User: What surface does this minibinder cover on its target, phosphoenolpyruvate synthase?

Target sequence: MLGFRGASRYASPQFRDCFELECIAMRRVRDEIGLTNVEVMIPFVRTVAEAEAVIEVLAQNGLARGNNGLRLIMMCEIPSNALLADQFLQLFDGFSIGSNDLTQLTLGLDRDSALVAAAFDERNPAVKTLLSMAISACTRLGKYVGICGQGPSDHPDLAEWLMDQGIGSISLNPDTVVATWQRLGSARAK

Starting binder: MRVERNPDGSLTVHEDDMVMRVFIDGDSFVFVARREDIHDPDFLVNAVLVIREFYGDEFDDERIHVELGGIDPDDPDTRVLEIIAHRKNQ

Advisor: It covers a set of strands and the helices beside them. Binder Ile64 and Val66 pair backbone to backbone with target Asn37, Glu39 and Met41, while a binder helix lies against target Ala25, Met26 and Val29. All structures and binding effects here are computed, and would need experiments to confirm them.

User: Might the binder's L68Y variant be expected to bind more poorly?

Advisor: Yes, far poorer binding is expected. Binder Leu68 sits in a loop against target Phe19 and Val40. Tyrosine may be too bulky there, though this candidate cannot be placed reliably enough to tell.

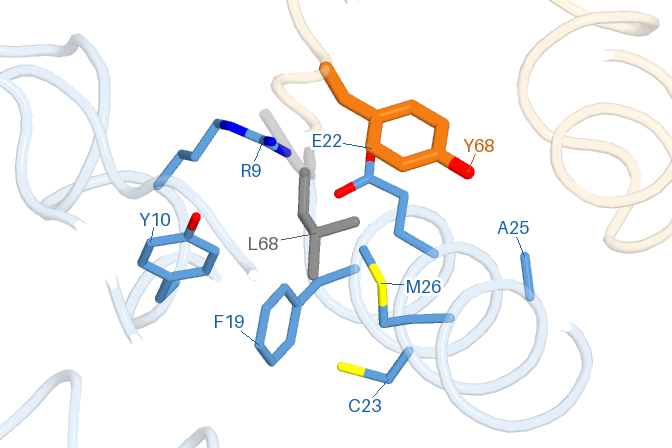
L68Y near target Phe19 and Met26, with the old side chain gray, the new one orange and target residues blue. The close-ups each come from a single predicted structure, whose polar contacts are dashed; only those that persist from model to model count as bonds in the text.

User: If the binder carried H65Q, would its binding get stronger?

Advisor: Yes, it is predicted to strengthen. On the binder's pairing strand, glutamine keeps histidine's packing against target Glu39, Met41, Ile73 and Tyr144, but hydrogen-bonds to Tyr144 instead of Glu39. Its flexible amide may fit this partly polar surface better. This becomes the best design so far, on which the next candidates build.

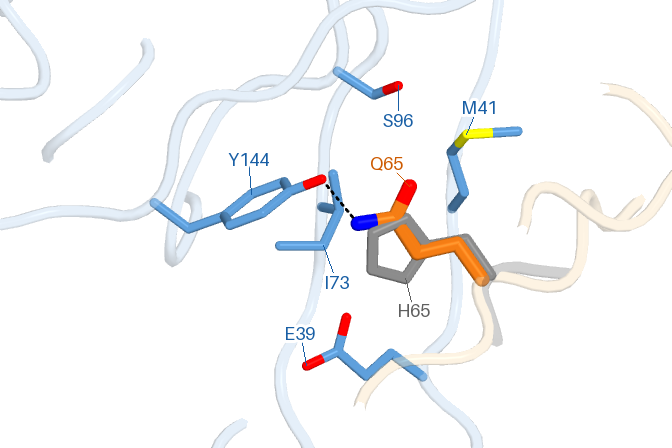
H65Q beside target Glu39, Met41 and Tyr144.

User: If we introduced V66K/H86L, should we expect improvement?

Advisor: No, expect a large decline, with no dependable bound arrangement. Binder Val66 previously touched target Met26 and Val38, and binder His86 hydrogen-bonded to target Tyr144. Burying lysine's charge among nonpolar groups is a plausible cause, but the two effects are not separated.

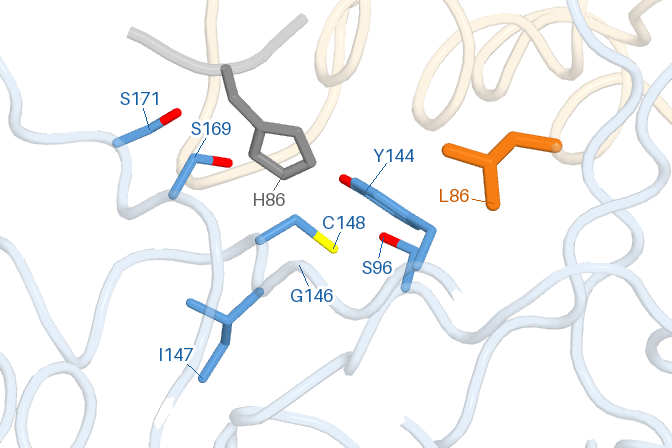
H86L laid onto the earlier pose, near target Tyr144 and Ser169.

User: Might N89Q make it bind more poorly?

Advisor: No; predicted binding is similar. Binder loop residue Asn89 only grazes target Ser169, and glutamine finds no lasting partner, so little seems at stake.

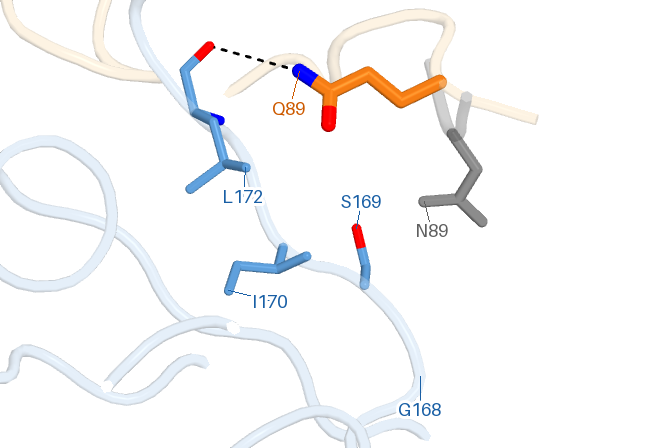
N89Q near target Ser169 and Leu172.

User: If it carried L68Y/G70V, would binding get stronger?

Advisor: No, it is predicted to weaken. Binder Tyr68 meets target Glu22 and Met26 instead of Phe19 and Val40, and loses leucine's backbone bond to target Met41. Binder Val70 reaches target Phe15, but the binder shifts and its Gly69 loses hydrogen bonds to target Arg9 and Glu22. The extra bulk seems to unseat the loop.

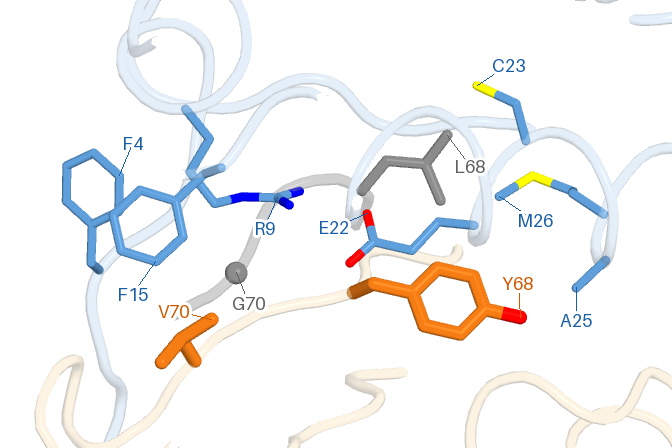
L68Y/G70V among target Arg9, Phe15, Glu22 and Met26.

User: Should we expect an improvement from D27N/R87K?

Advisor: No, expect no meaningful change. Binder Asn27 still rests on target Cys148 and Ser171. Binder Lys87 packs less widely than arginine but keeps the hydrogen bond to target Leu172's backbone, which may suffice.

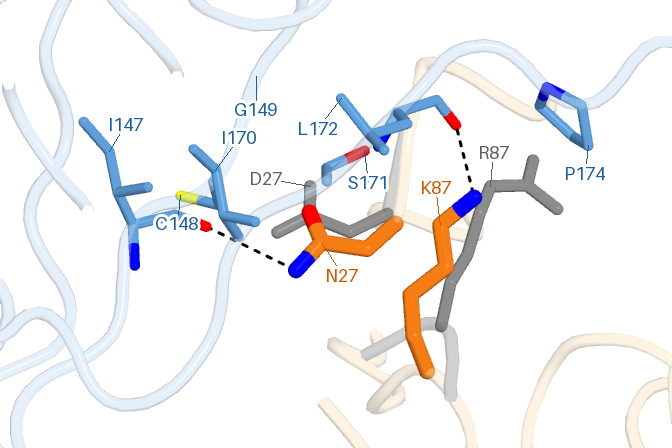
D27N/R87K beside target Cys148, Ser171 and Leu172.

User: Might the V3I/I71E variant bind more poorly?

Advisor: No; it is predicted to bind far better. Binder loop residue Ile71 only brushed target Arg9 and Phe15, whereas Glu71 forms a salt bridge with target Arg5. The binder also shifts, repacking its helix. Charge pairing is the likely explanation, since binder position 3 makes no stable target contact, but neither substitution appears alone. Both are carried forward with H65Q.

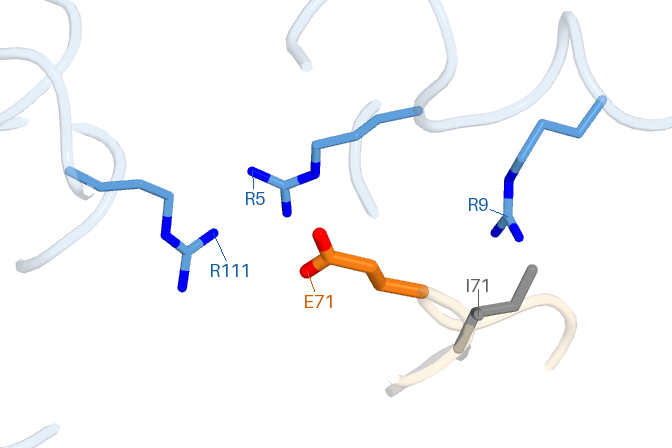
I71E near target Arg5 and Arg9, with the old binder laid onto the new pose.

User: With V66A/H86F, would binding get stronger?

Advisor: No, modelled binding stays about the same. Binder Ala66 loses contact with target Met26 but preserves the strand pairing, while binder Phe86 gives up hydrogen bonds to target Tyr144 and Ser169. A shift brings binder Leu44 onto target Met26, perhaps compensating.

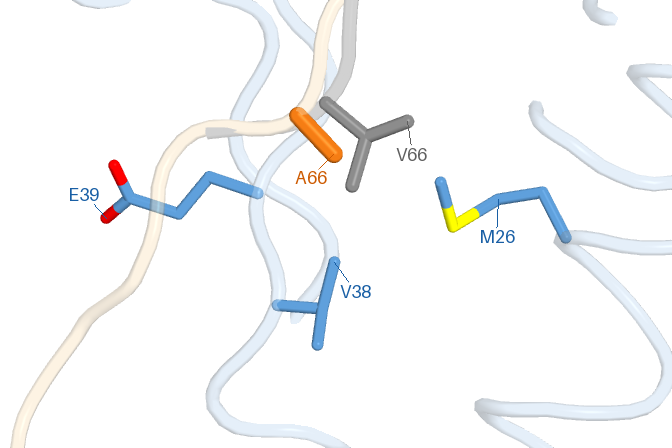
V66A beside target Met26, Val38 and Glu39.

User: If we introduced D25Q/E67Y, should the binder improve?

Advisor: No, expect a steep decline. Binder position 25 remains at the fringe. On the pairing strand, Tyr67 keeps glutamate's contact with target Pro43 and adds target Met41 and Met75, while binder His86 loses packing against target Tyr144. These contacts do not readily explain so large a loss.

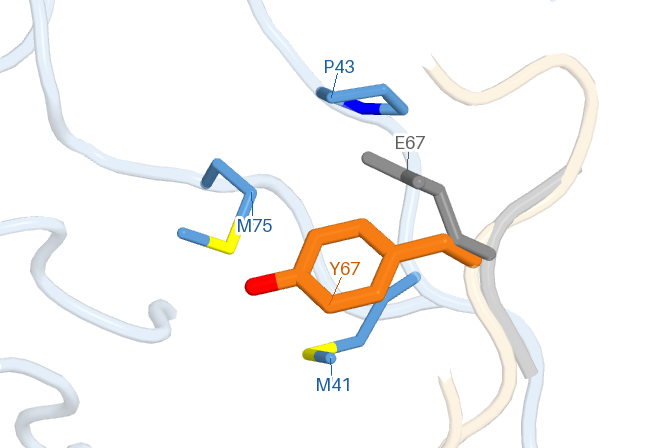
E67Y against target Met41, Pro43 and Met75.

User: Might E71K/D72E be expected to bind more poorly?

Advisor: Yes, poorer binding is expected. Binder Lys71 loses the salt bridge to target Arg5 and brings positive charge near arginines. Binder Glu72 gains a bridge to target Arg9, apparently without making up the difference.

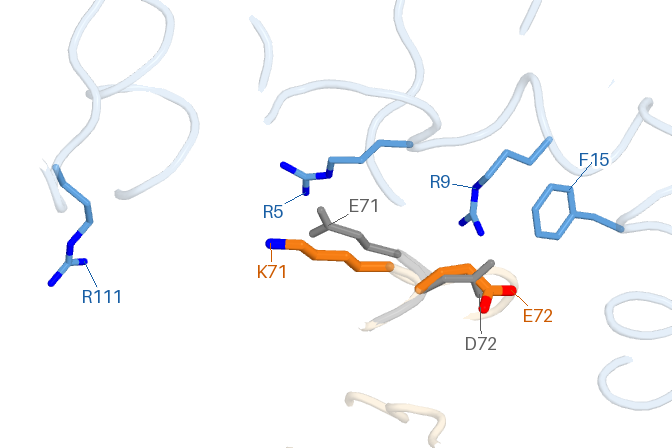
E71K/D72E near target Arg5, Arg9 and Phe15.

User: If the binder carried R52V, would it hold more strongly?

Advisor: No, predicted binding hardly changes. Arg52 on the binder helix leans on target Leu35, which the shorter valine scarcely reaches. That contact appears dispensable.

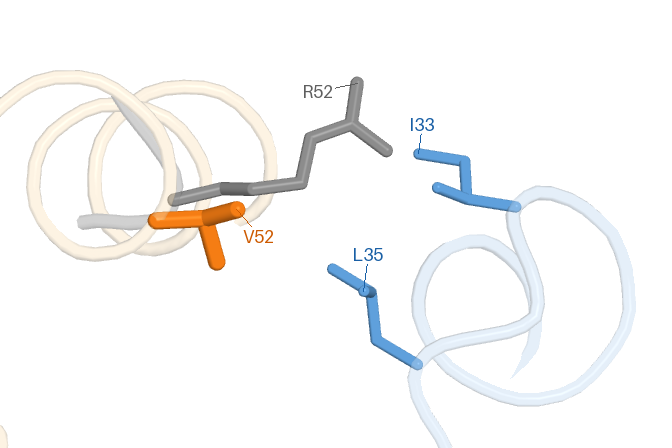
R52V near target Ile33 and Leu35.

User: Should we expect D40S/H86I to improve the binder?

Advisor: Yes, improvement is expected. Binder strand residue Ile86 drops histidine's hydrogen bonds to target Tyr144 and Ser169 but stays against the tyrosine, whose ring may suit a branched, nonpolar neighbour. Binder Ser40 just skims target Leu21, where aspartate had no regular contact. Either substitution could contribute, and both join the best design so far.

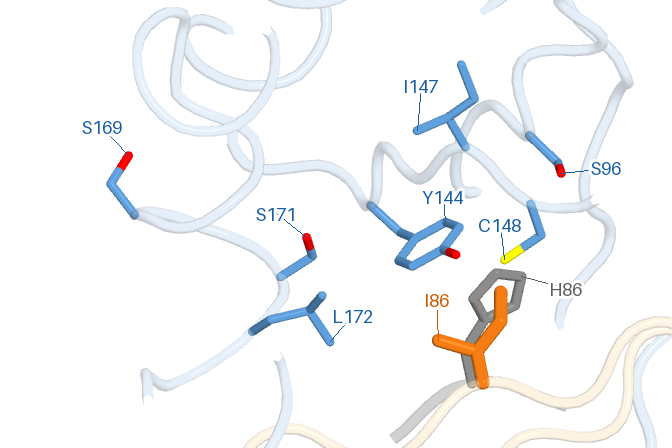
H86I beside target Tyr144 and Ser169.

User: Might G70A weaken binding?

Advisor: No; similar binding is predicted. This binder loop position hydrogen-bonds to target Arg9 through its backbone, and the added methyl group leaves that bond intact.

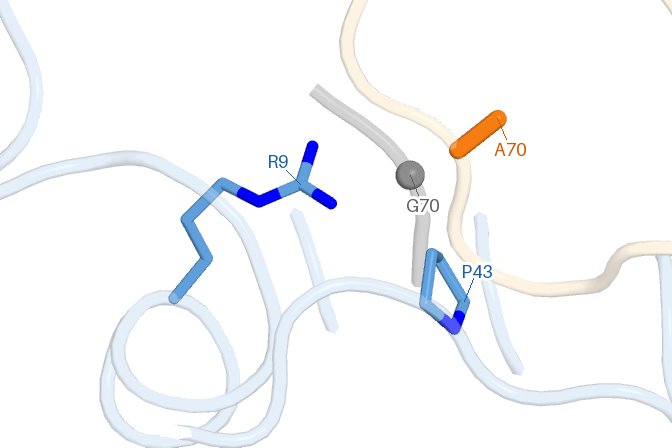
G70A near target Arg9 and Pro43.

User: Would binding get stronger with I64V?

Advisor: No, it is expected to stay about the same. Binder Val64 keeps the backbone pairing with target Asn37 and Glu39 and the packing against target Val38. Both branched side chains suit a strand.

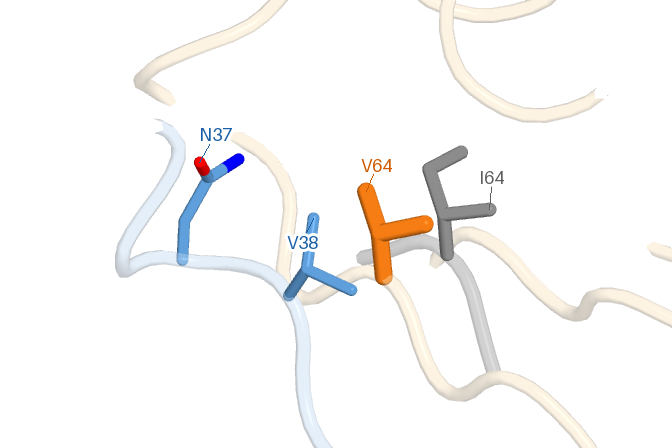
I64V beside target Asn37 and Val38.

User: If we introduced V45I, should we expect improvement?

Advisor: No, expect no real change. On the binder helix, isoleucine covers target Ala25, Arg28 and Val29, as valine did. Packing gained elsewhere may offset the loss of binder Asp42's salt bridge to target Arg28.

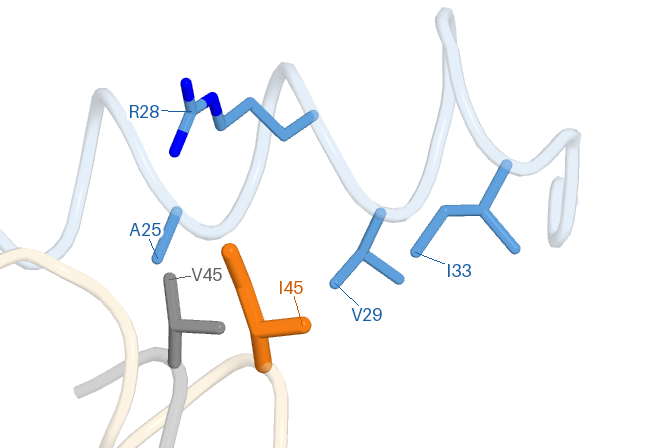
V45I against target Ala25, Arg28 and Val29.

User: Might the F59V/R63K variant bind more poorly?

Advisor: Yes, much poorer binding is expected. Binder Val59 keeps a backbone bond to target Asn37 but loses phenylalanine's packing there and on target Leu35. Binder Lys63 loses arginine's salt bridge to target Glu39 and its packing on target Arg71 and Tyr144, yet remains near Arg71's like charge. Both losses could matter.

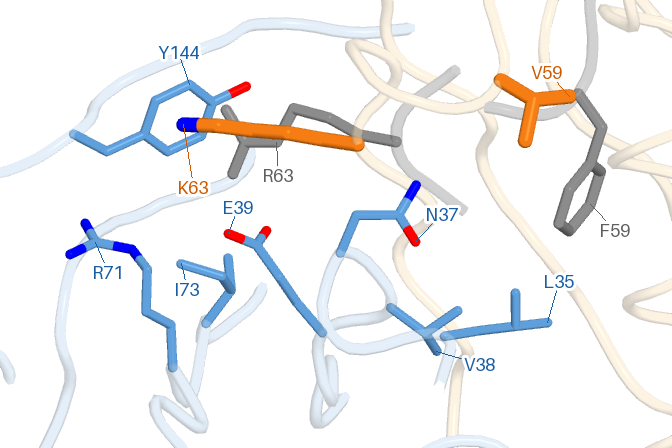
F59V/R63K among target Leu35, Asn37, Glu39 and Arg71.

User: Which design comes out best overall?

Advisor: The one carrying V3I/D40S/H65Q/I71E/H86I. It is predicted to bind far better than the start, with a confidently modelled interface.

Final binder: MRIERNPDGSLTVHEDDMVMRVFIDGDSFVFVARREDIHSPDFLVNAVLVIREFYGDEFDDERIQVELGGEDPDDPDTRVLEIIAIRKNQ

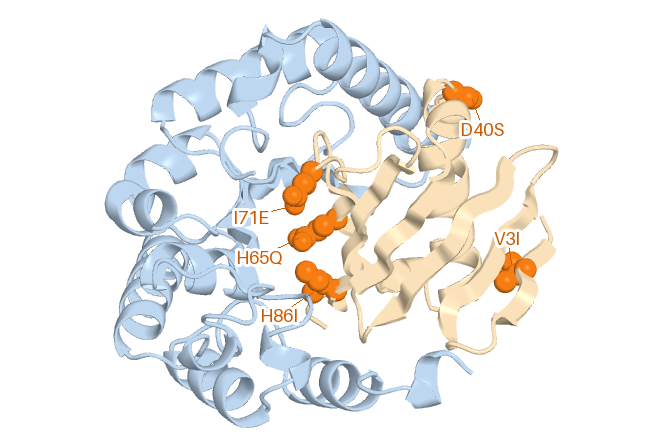
The final complex, with the target pale blue, the binder pale orange and the substituted side chains as orange spheres.

User: What does this target want from a binder?

Advisor: The predictions favor a binder strand whose positions 64 and 66 pair with the backbone of target Asn37, Glu39 and Met41 and carry small or medium nonpolar side chains. Glutamine is preferred to histidine between them. In the following loop, they favor leucine at 68 against target Phe19 and Val40, a small residue at 70, and glutamate at 71 facing target Arg5. Nonpolar helix residues such as binder Val45 cover target Ala25 and Val29. Binder Phe59, Arg63 and Ile86 look worth keeping, although their support, like Glu71's, comes from paired substitutions.

The predictions argue against tyrosine at binder position 68. With less certainty about individual blame, they also disfavor lysine at 63, 66 or 71, valine at 59 and tyrosine at 67.